# Tuning an antibody Fv against a Pedobacter DUF6965 protein

The starting design was an antibody Fv, modelled against a DUF6965 domain-containing protein from Pedobacter. Every effect on binding described here rests on a computed assessment of a computed structure, not on an experiment.

Target sequence: MSIEELEAYFTGINLPDQIELERGVMVMNVPLFLESHLNYVKINPDLRSAEVFIHRLNQLKDRLEELNA

Starting design: VH: EVQLVESGGALVQPGRSLRLSCAASGFTFSGHDMHWVRQAPGKGLEWVSGIISDGSAAGYADSVKGRFTISRDNAKNSLYLQVNSLRAEDTALYYCVKESYERVGGSLTPIPFGYWGQGTLVTVSS VL: DIVMTQFPLSLPVTPGEPASISCRSSQSLLNSSGKNLLDWYLQKPGQSPQLLIYLASNRFSGVPDRFSGSGSGTDFTLKISRVEAEDVGVYYCMQSRRRATFGQGTRLEIK

Predicted starting complex, target first:
């Protein structure tokens, strides 16, 4: 998903406090993780590191969908 | 050329602590997730811990959770594993391992554990 | 944790013949994006492991085309169409859908 689509997806949804992503990555503060990644991408849209952050946001979306399915 | 050089392994008594280090070069260290994988002598591979590129999230195997702490210093291109309360079963060669995000056909594709160091040996014996 | 089981554990092969190694997971490795989070590694004698196959079926850079991976969900296979002497070593499957776990290894030998 694009950053705009991801931002829209996360708007107004219930976030858990913690979540495990793929490869055993444990996010201990999901709201902070989400906010920091979204802000980084907005400030640095053309960097390769922004693409990595978008990938992690897509992983977060995928995990949330798995938990709610 | 990607290079990963581990250090800090030693022969120690149970209950002691060590700090393992991995010096990285040949790539933009701050852009890549990093891991520690260990291999006991004559045994298979066991993932120990991983940390994402900016250091904001990490994971641990149950066997080391609470005793080991992964960290990174992106300014020094270095990965660390603090190994506390060592036990005999922690005896192993500890590998530093790099993930990649590579673009293939326009899509950013994660390539897990694409590059491994030579390992640093930790021996826990009384 | 997801348990990975490899079969066989020891695989003697005549040079030039095919080889097949199976890997089974205790849970599906298919993620919500339709990707199988299963990789294959080779550890040659005295060396660090090297990646062969990622996402079940993609060859890593520099890996000969005689290596192929297949499977989905819980059952995966690594095939070597014609074994060469340089293929000797221990083969591991690994899942990364959760905390990474490896199979116990398959030792491939020339008989």

Binder residues are marked HC (heavy chain) or LC (light chain), and unmarked residues belong to the target. Numbering is sequential along each chain and follows no antibody scheme.

The Fv sat over Arg23, in a loop between two target strands, and reached onto the neighboring helices. HC Asp33 and HC Glu99 formed salt bridges with Arg23, while HC Asp33, HC Ile52 and HC Ser53 gathered around Arg56. CDR-H2 and CDR-L3 made main-chain hydrogen bonds along the stretch from Arg23 to Met26, and CDR-L3 arginines paired with Glu66. CDR-H3 lay against Glu51, Val52 and His55, and CDR-L1 met Glu22 and Asp62.

Each variant was compared with its parent, the best design up to that point.

## 1. LC L37F

Our calculations indicated that LC L37F disfavored complex formation. The leucine, in CDR-L1, had rested against Glu22. Phenylalanine kept the hydrophobic character, but the variant could not be placed reliably, perhaps because a larger, rigid ring fitted that space poorly. The leucine stayed.

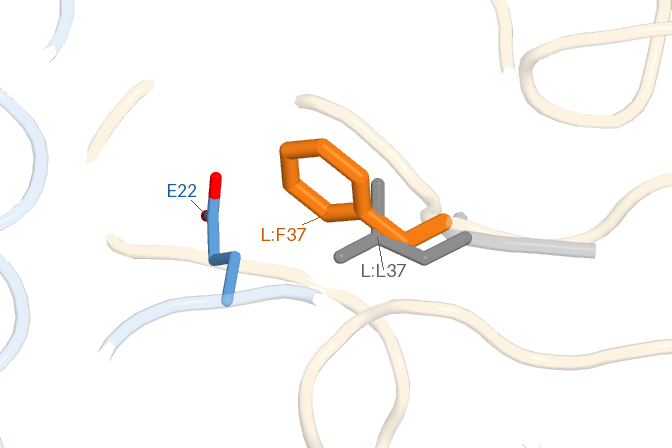
LC L37F beside Glu22, with the old side chain in gray, the new one in orange and the target's residues in blue. In every panel, a dashed line is a polar contact in that particular model; the text counts only contacts that most of the models share.

## 2. HC E99F

Computationally, the binder carrying HC E99F bound less well than the parent. This CDR-H3 glutamate had both lain against Arg23 and paired with its charge. No trustworthy pose emerged for the variant, but the likely lesson was that an aromatic ring could not stand in for the arginine's counter-charge.

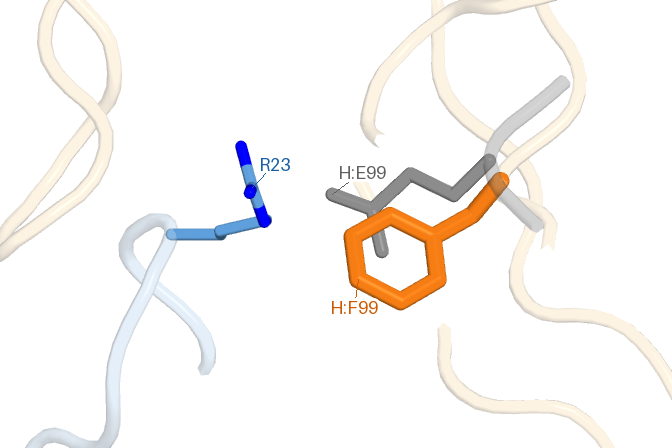
The HC E99F replacement next to target Arg23.

## 3. HC S53G

Predicted affinity following HC S53G turned out lower. The serine, in CDR-H2, had hydrogen-bonded to Arg56. Glycine lacks the hydroxyl and loosens the backbone, and either could have mattered, since the variant's binding geometry remained uncertain.

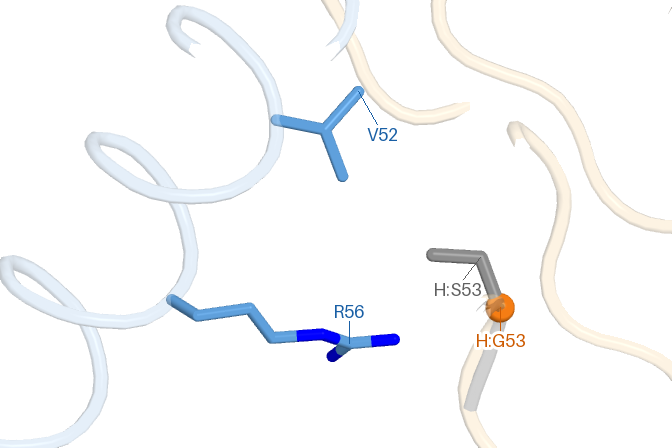
HC S53G with target Val52 and Arg56.

## 4. LC R98G

LC R98G seemed to hurt modelled binding severely. This CDR-L3 arginine had made main-chain hydrogen bonds with Arg23 and Gly24, paired with Glu66, and leaned on Arg63 despite their like charges. The variant had no dependable pose. Removing the whole side chain probably cost packing and may have unsettled the hydrogen-bonded backbone.

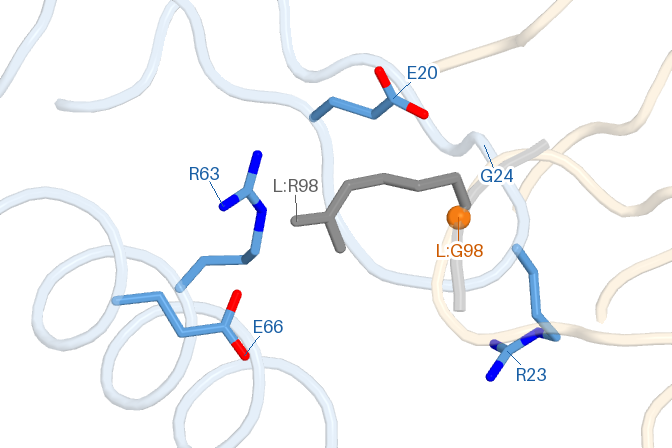
LC R98G laid onto the parent's pose, with Glu20, Arg23, Gly24, Arg63 and Glu66.

## 5. LC R99Y

Incorporating LC R99Y was predicted to reduce affinity sharply. The arginine, next along CDR-L3, had packed against Gly24, and the tyrosine variant could not be positioned with confidence. A flexible, positive side chain may have suited this spot near acidic Glu20 better than a stiff ring, though the parent's modest contact hardly explained so large a loss.

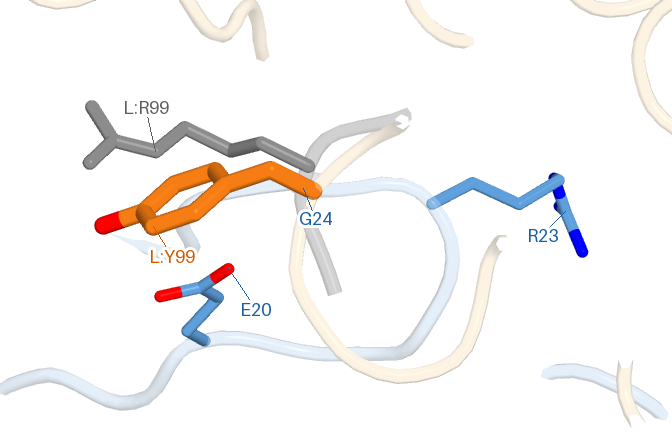
LC R99Y superimposed on the parent's pose, with Glu20, Arg23 and Gly24.

## 6. LC R97T

Our calculations indicated that LC R97T strongly disfavored the complex. The arginine had reached from CDR-L3 to form a salt bridge with Glu66 on a target helix. Threonine has neither the length nor the charge for that, a plausible cause, although no reliable pose confirmed it. The starting design remained the parent.

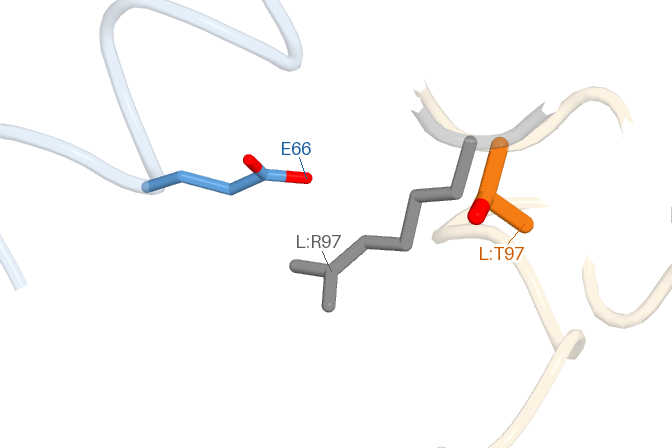
The LC R97T replacement and target Glu66.

## 7. HC I52L

Computationally, the binder carrying HC I52L bound more favorably than the parent. Leucine preserved this CDR-H2 position's packing against Val25 and Arg56 and also reached Phe33, while nearby HC Asp54 gained a salt bridge with Arg56. Moving the branch one carbon farther from the backbone apparently let the same volume fit the hydrophobic patch better. This variant became the parent.

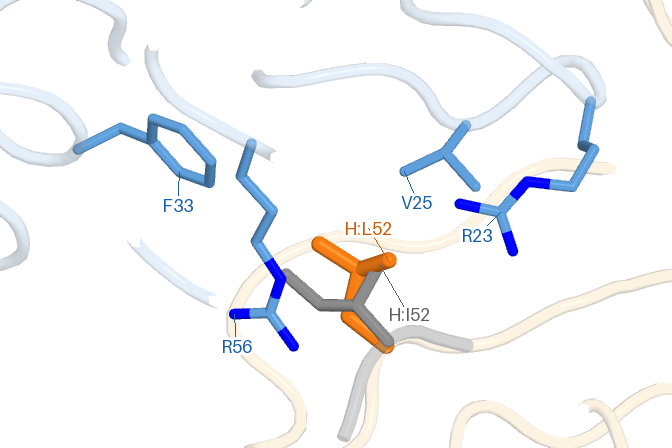
HC I52L among target Arg23, Val25, Phe33 and Arg56.

## 8. LC S96T

Computed affinity after LC S96T was essentially unchanged. Threonine kept the main-chain hydrogen bond from CDR-L3 to Arg23 and added packing against that residue, but HC Asp54 lost a contact it had been making with Phe53. Gain and loss may have cancelled, and the serine was retained.

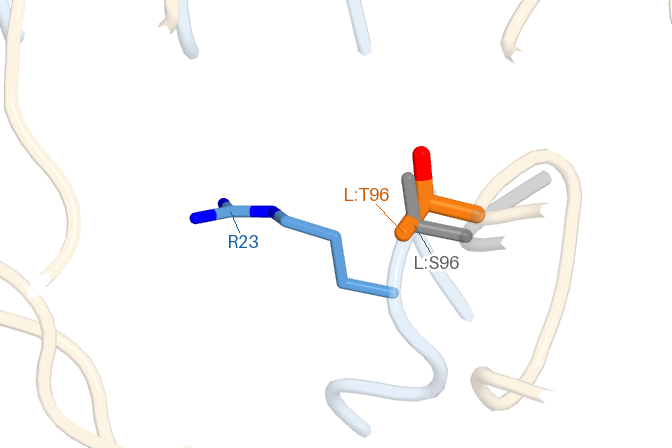
LC S96T alongside target Arg23.

## 9. HC A58T

HC A58T seemed to help binding in the model. Both residues made the same main-chain hydrogen bond from CDR-H2 to Met26. Elsewhere, HC Ala57 gained packing against Val25, and HC Tyr101 lost its contact with His55. These shifts gave no clear explanation, though a β-branched residue may have favored the extended backbone that pairs with a strand. The replacement was carried forward.

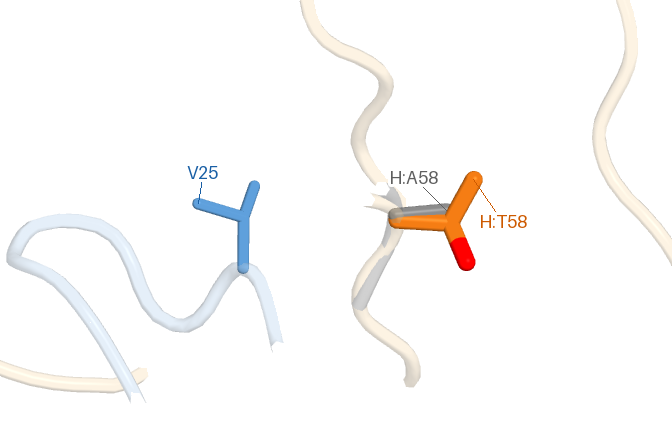
The HC A58T replacement near target Val25.

## 10. LC A100P

Incorporating LC A100P was predicted to boost affinity. The alanine, in CDR-L3, had made no persistent target contact, whereas proline packed against Arg23. LC Ser96 also settled against Arg23, framework HC Trp47 met Gly24, and LC Arg99 gained a backbone hydrogen bond to Glu20, although LC Arg98 lost its main-chain bond with Arg23.

Proline restricts the backbone, so it may have held the loop in a better-fitting shape as well as adding surface. It joined HC I52L and HC A58T in the parent.

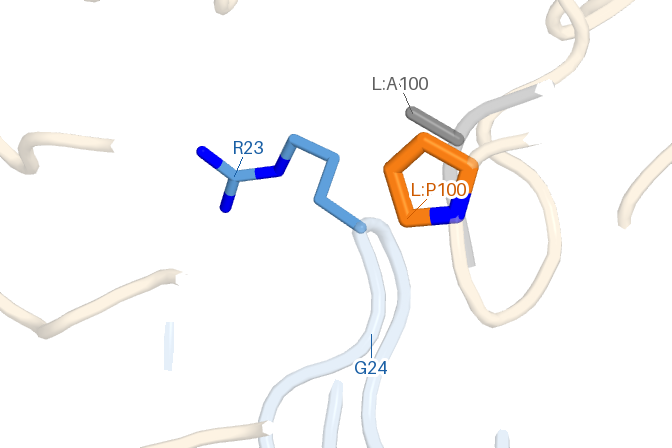
LC A100P with target Arg23 and Gly24.

## 11. HC G59D

Our calculations indicated that HC G59D heavily disfavored complex formation. The glycine, in CDR-H2, had only grazed Gly24, Val25 and Met26. Aspartate packed against that strand but brought its negative charge close to Glu20, and LC Arg99 lost its contact with Gly24. Repulsion and crowding were both plausible causes.

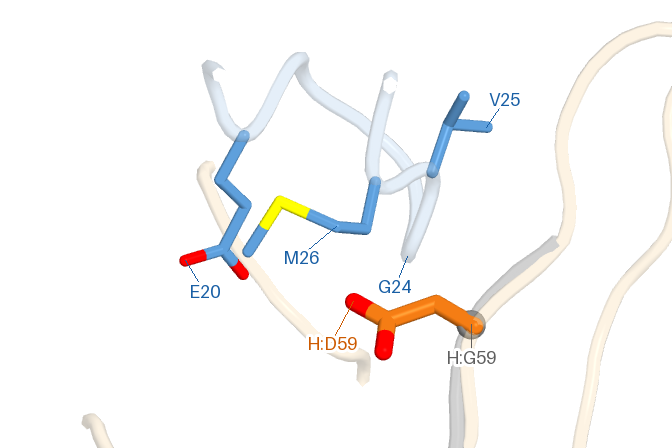
HC G59D with target Glu20, Gly24, Val25 and Met26.

## 12. HC G59I

Computationally, the binder carrying HC G59I bound far less well than the parent. Glycine's glancing approach to the strand gave way to a complex with no well-defined pose. Because isoleucine is uncharged, repulsion could not be the whole story at this position, and lack of room looked more likely.

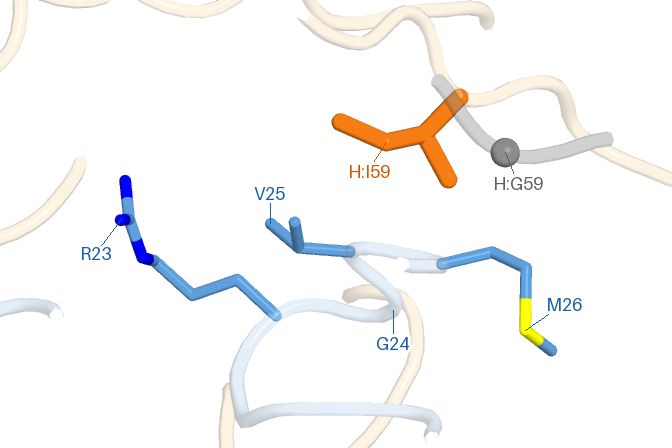
HC G59I beside the target stretch from Arg23 to Met26.

## 13. HC L52G

Predicted affinity following HC L52G turned out much lower. The replacement removed the side chain that had spanned Val25, Phe33 and Arg56, and the variant could not be placed reliably. Together with the gain from isoleucine to leucine, this suggested that the site needed hydrophobic bulk and was sensitive to its shape.

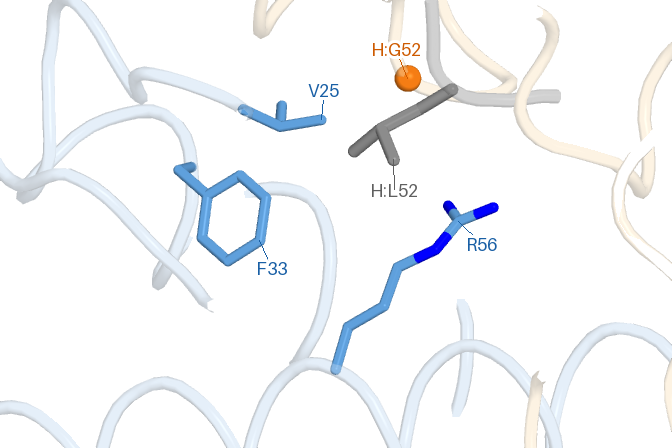
HC L52G with target Val25, Phe33 and Arg56.

## 14. HC R103M

HC R103M seemed to matter little for modelled binding. The CDR-H3 arginine had formed a salt bridge with Glu51, and methionine found no lasting contact in its place. That ion pair apparently contributed little, as can happen when water competes well for both charges. The parent kept its arginine.

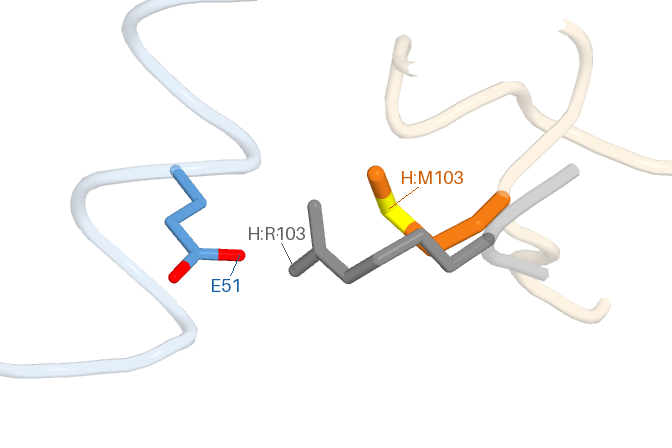
The HC R103M replacement and target Glu51.

## 15. LC R98W

Incorporating LC R98W was predicted to leave affinity about the same. Tryptophan kept the main-chain bond with Gly24 and the packing against Arg63, and it spread onto Glu20, Leu21 and Glu22. The like-charge approach to Arg63 disappeared, but so did the Glu66 salt bridge and the bond from LC Arg99 to Glu20.

Set against the earlier glycine variant, this suggested that the position needed a substantial side chain more than a positive charge. The replacement was not adopted.

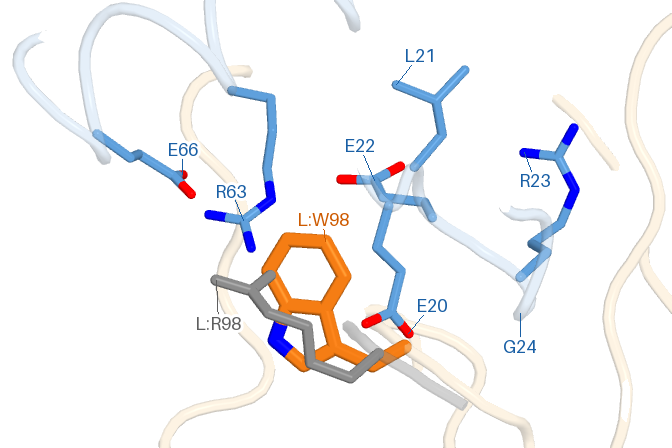
LC R98W with the target stretch from Glu20 to Gly24, plus Arg63 and Glu66.

## 16. HC D54S

Our calculations indicated that HC D54S greatly disfavored the complex. The CDR-H2 aspartate had lain against Phe53 and formed a salt bridge with Arg56. Serine merely brushed Arg56, and HC Ser56 lost its packing against Phe33. Unlike the pair at Glu51, this salt bridge appeared important, perhaps because it also held the surrounding loop against the target.

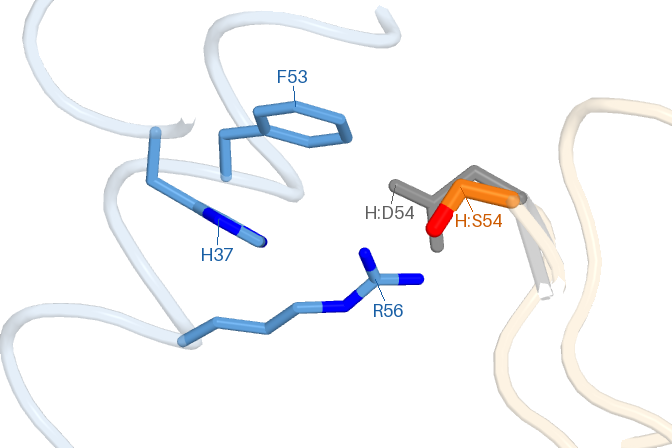
HC D54S with target His37, Phe53 and Arg56.

## 17. HC G59T

Computationally, the binder carrying HC G59T bound much more weakly than the parent. Where glycine had scarcely met the strand, threonine packed against Gly24 and Val25 and hydrogen-bonded to the Gly24 backbone. However, HC Trp47 came away from Gly24, LC Ser96 lost its packing against Arg23, and LC Ser33 lost its hydrogen bond to Asp62. The local gains seemed to come at the expense of how the whole Fv was seated.

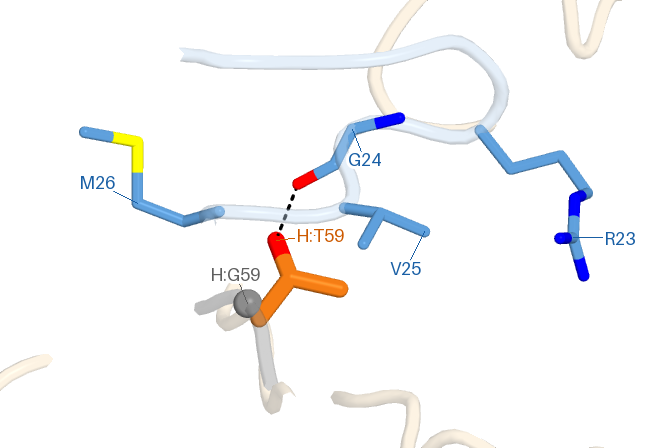
HC G59T with target Arg23, Gly24, Val25 and Met26.

## 18. HC G59F

Computed affinity after HC G59F was far lower. With a large ring where glycine had skimmed the strand, no convincing pose emerged. Charged, aliphatic, polar and aromatic replacements had all fared badly here, which pointed to a need for glycine's small size, or possibly its backbone freedom.

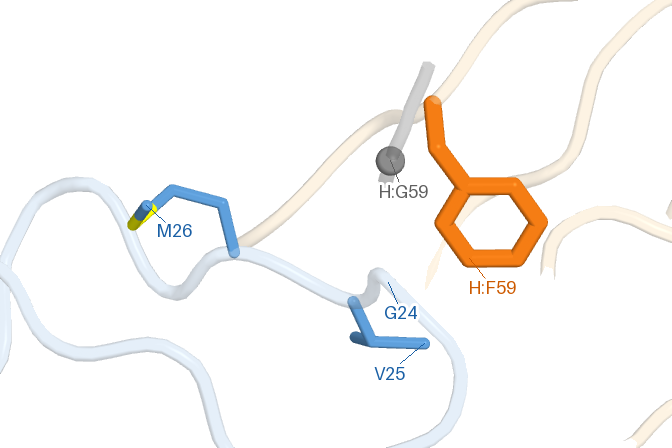
HC G59F beside target Gly24, Val25 and Met26.

## The final design

The best design combined HC I52L, HC A58T and LC A100P. It was predicted to bind far better than the starting Fv, and its interface was modelled with confidence.

Final design: VH: EVQLVESGGALVQPGRSLRLSCAASGFTFSGHDMHWVRQAPGKGLEWVSGILSDGSATGYADSVKGRFTISRDNAKNSLYLQVNSLRAEDTALYYCVKESYERVGGSLTPIPFGYWGQGTLVTVSS VL: DIVMTQFPLSLPVTPGEPASISCRSSQSLLNSSGKNLLDWYLQKPGQSPQLLIYLASNRFSGVPDRFSGSGSGTDFTLKISRVEAEDVGVYYCMQSRRRPTFGQGTRLEIK

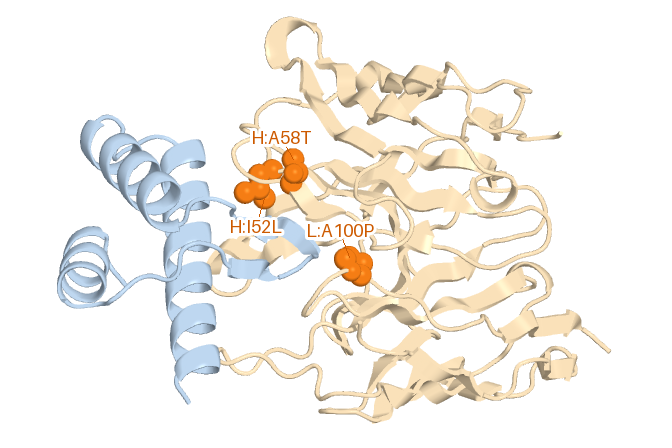
The whole final complex, with the target in pale blue, the binder in pale orange and the side chains that differ from the start as orange spheres.

## What this target wants from a binder

The predictions favored acidic partners for Arg23 and Arg56. HC Glu99 served the first and HC Asp54 the second, with support from the hydrogen bond of HC Ser53. HC Asp33 paired with both arginines but was never varied. On the light chain, the models preferred arginine at LC 97, opposite Glu66, and at LC 99, beside Glu20 and Gly24. Salt bridges were not equally valuable, since the one from HC Arg103 to Glu51 could be given up at little predicted cost.

The calculations also favored a close fit along the target from Arg23 to Val27. That meant leucine at HC 52 against Val25 and Phe33, threonine at HC 58 where the backbone paired with Met26, and proline at LC 100 against Arg23. LC 98 suited a large side chain, either arginine or tryptophan, and LC 96 accepted serine or threonine.

Above all, the predictions argued against adding a side chain at HC Gly59, even one that made new contacts. They also discouraged glycine at HC 52, HC 53 and LC 98, and the aromatic rings tried at LC 37, LC 99 and HC 99. The predicted gains came from small changes in shape that left the charged anchors in place.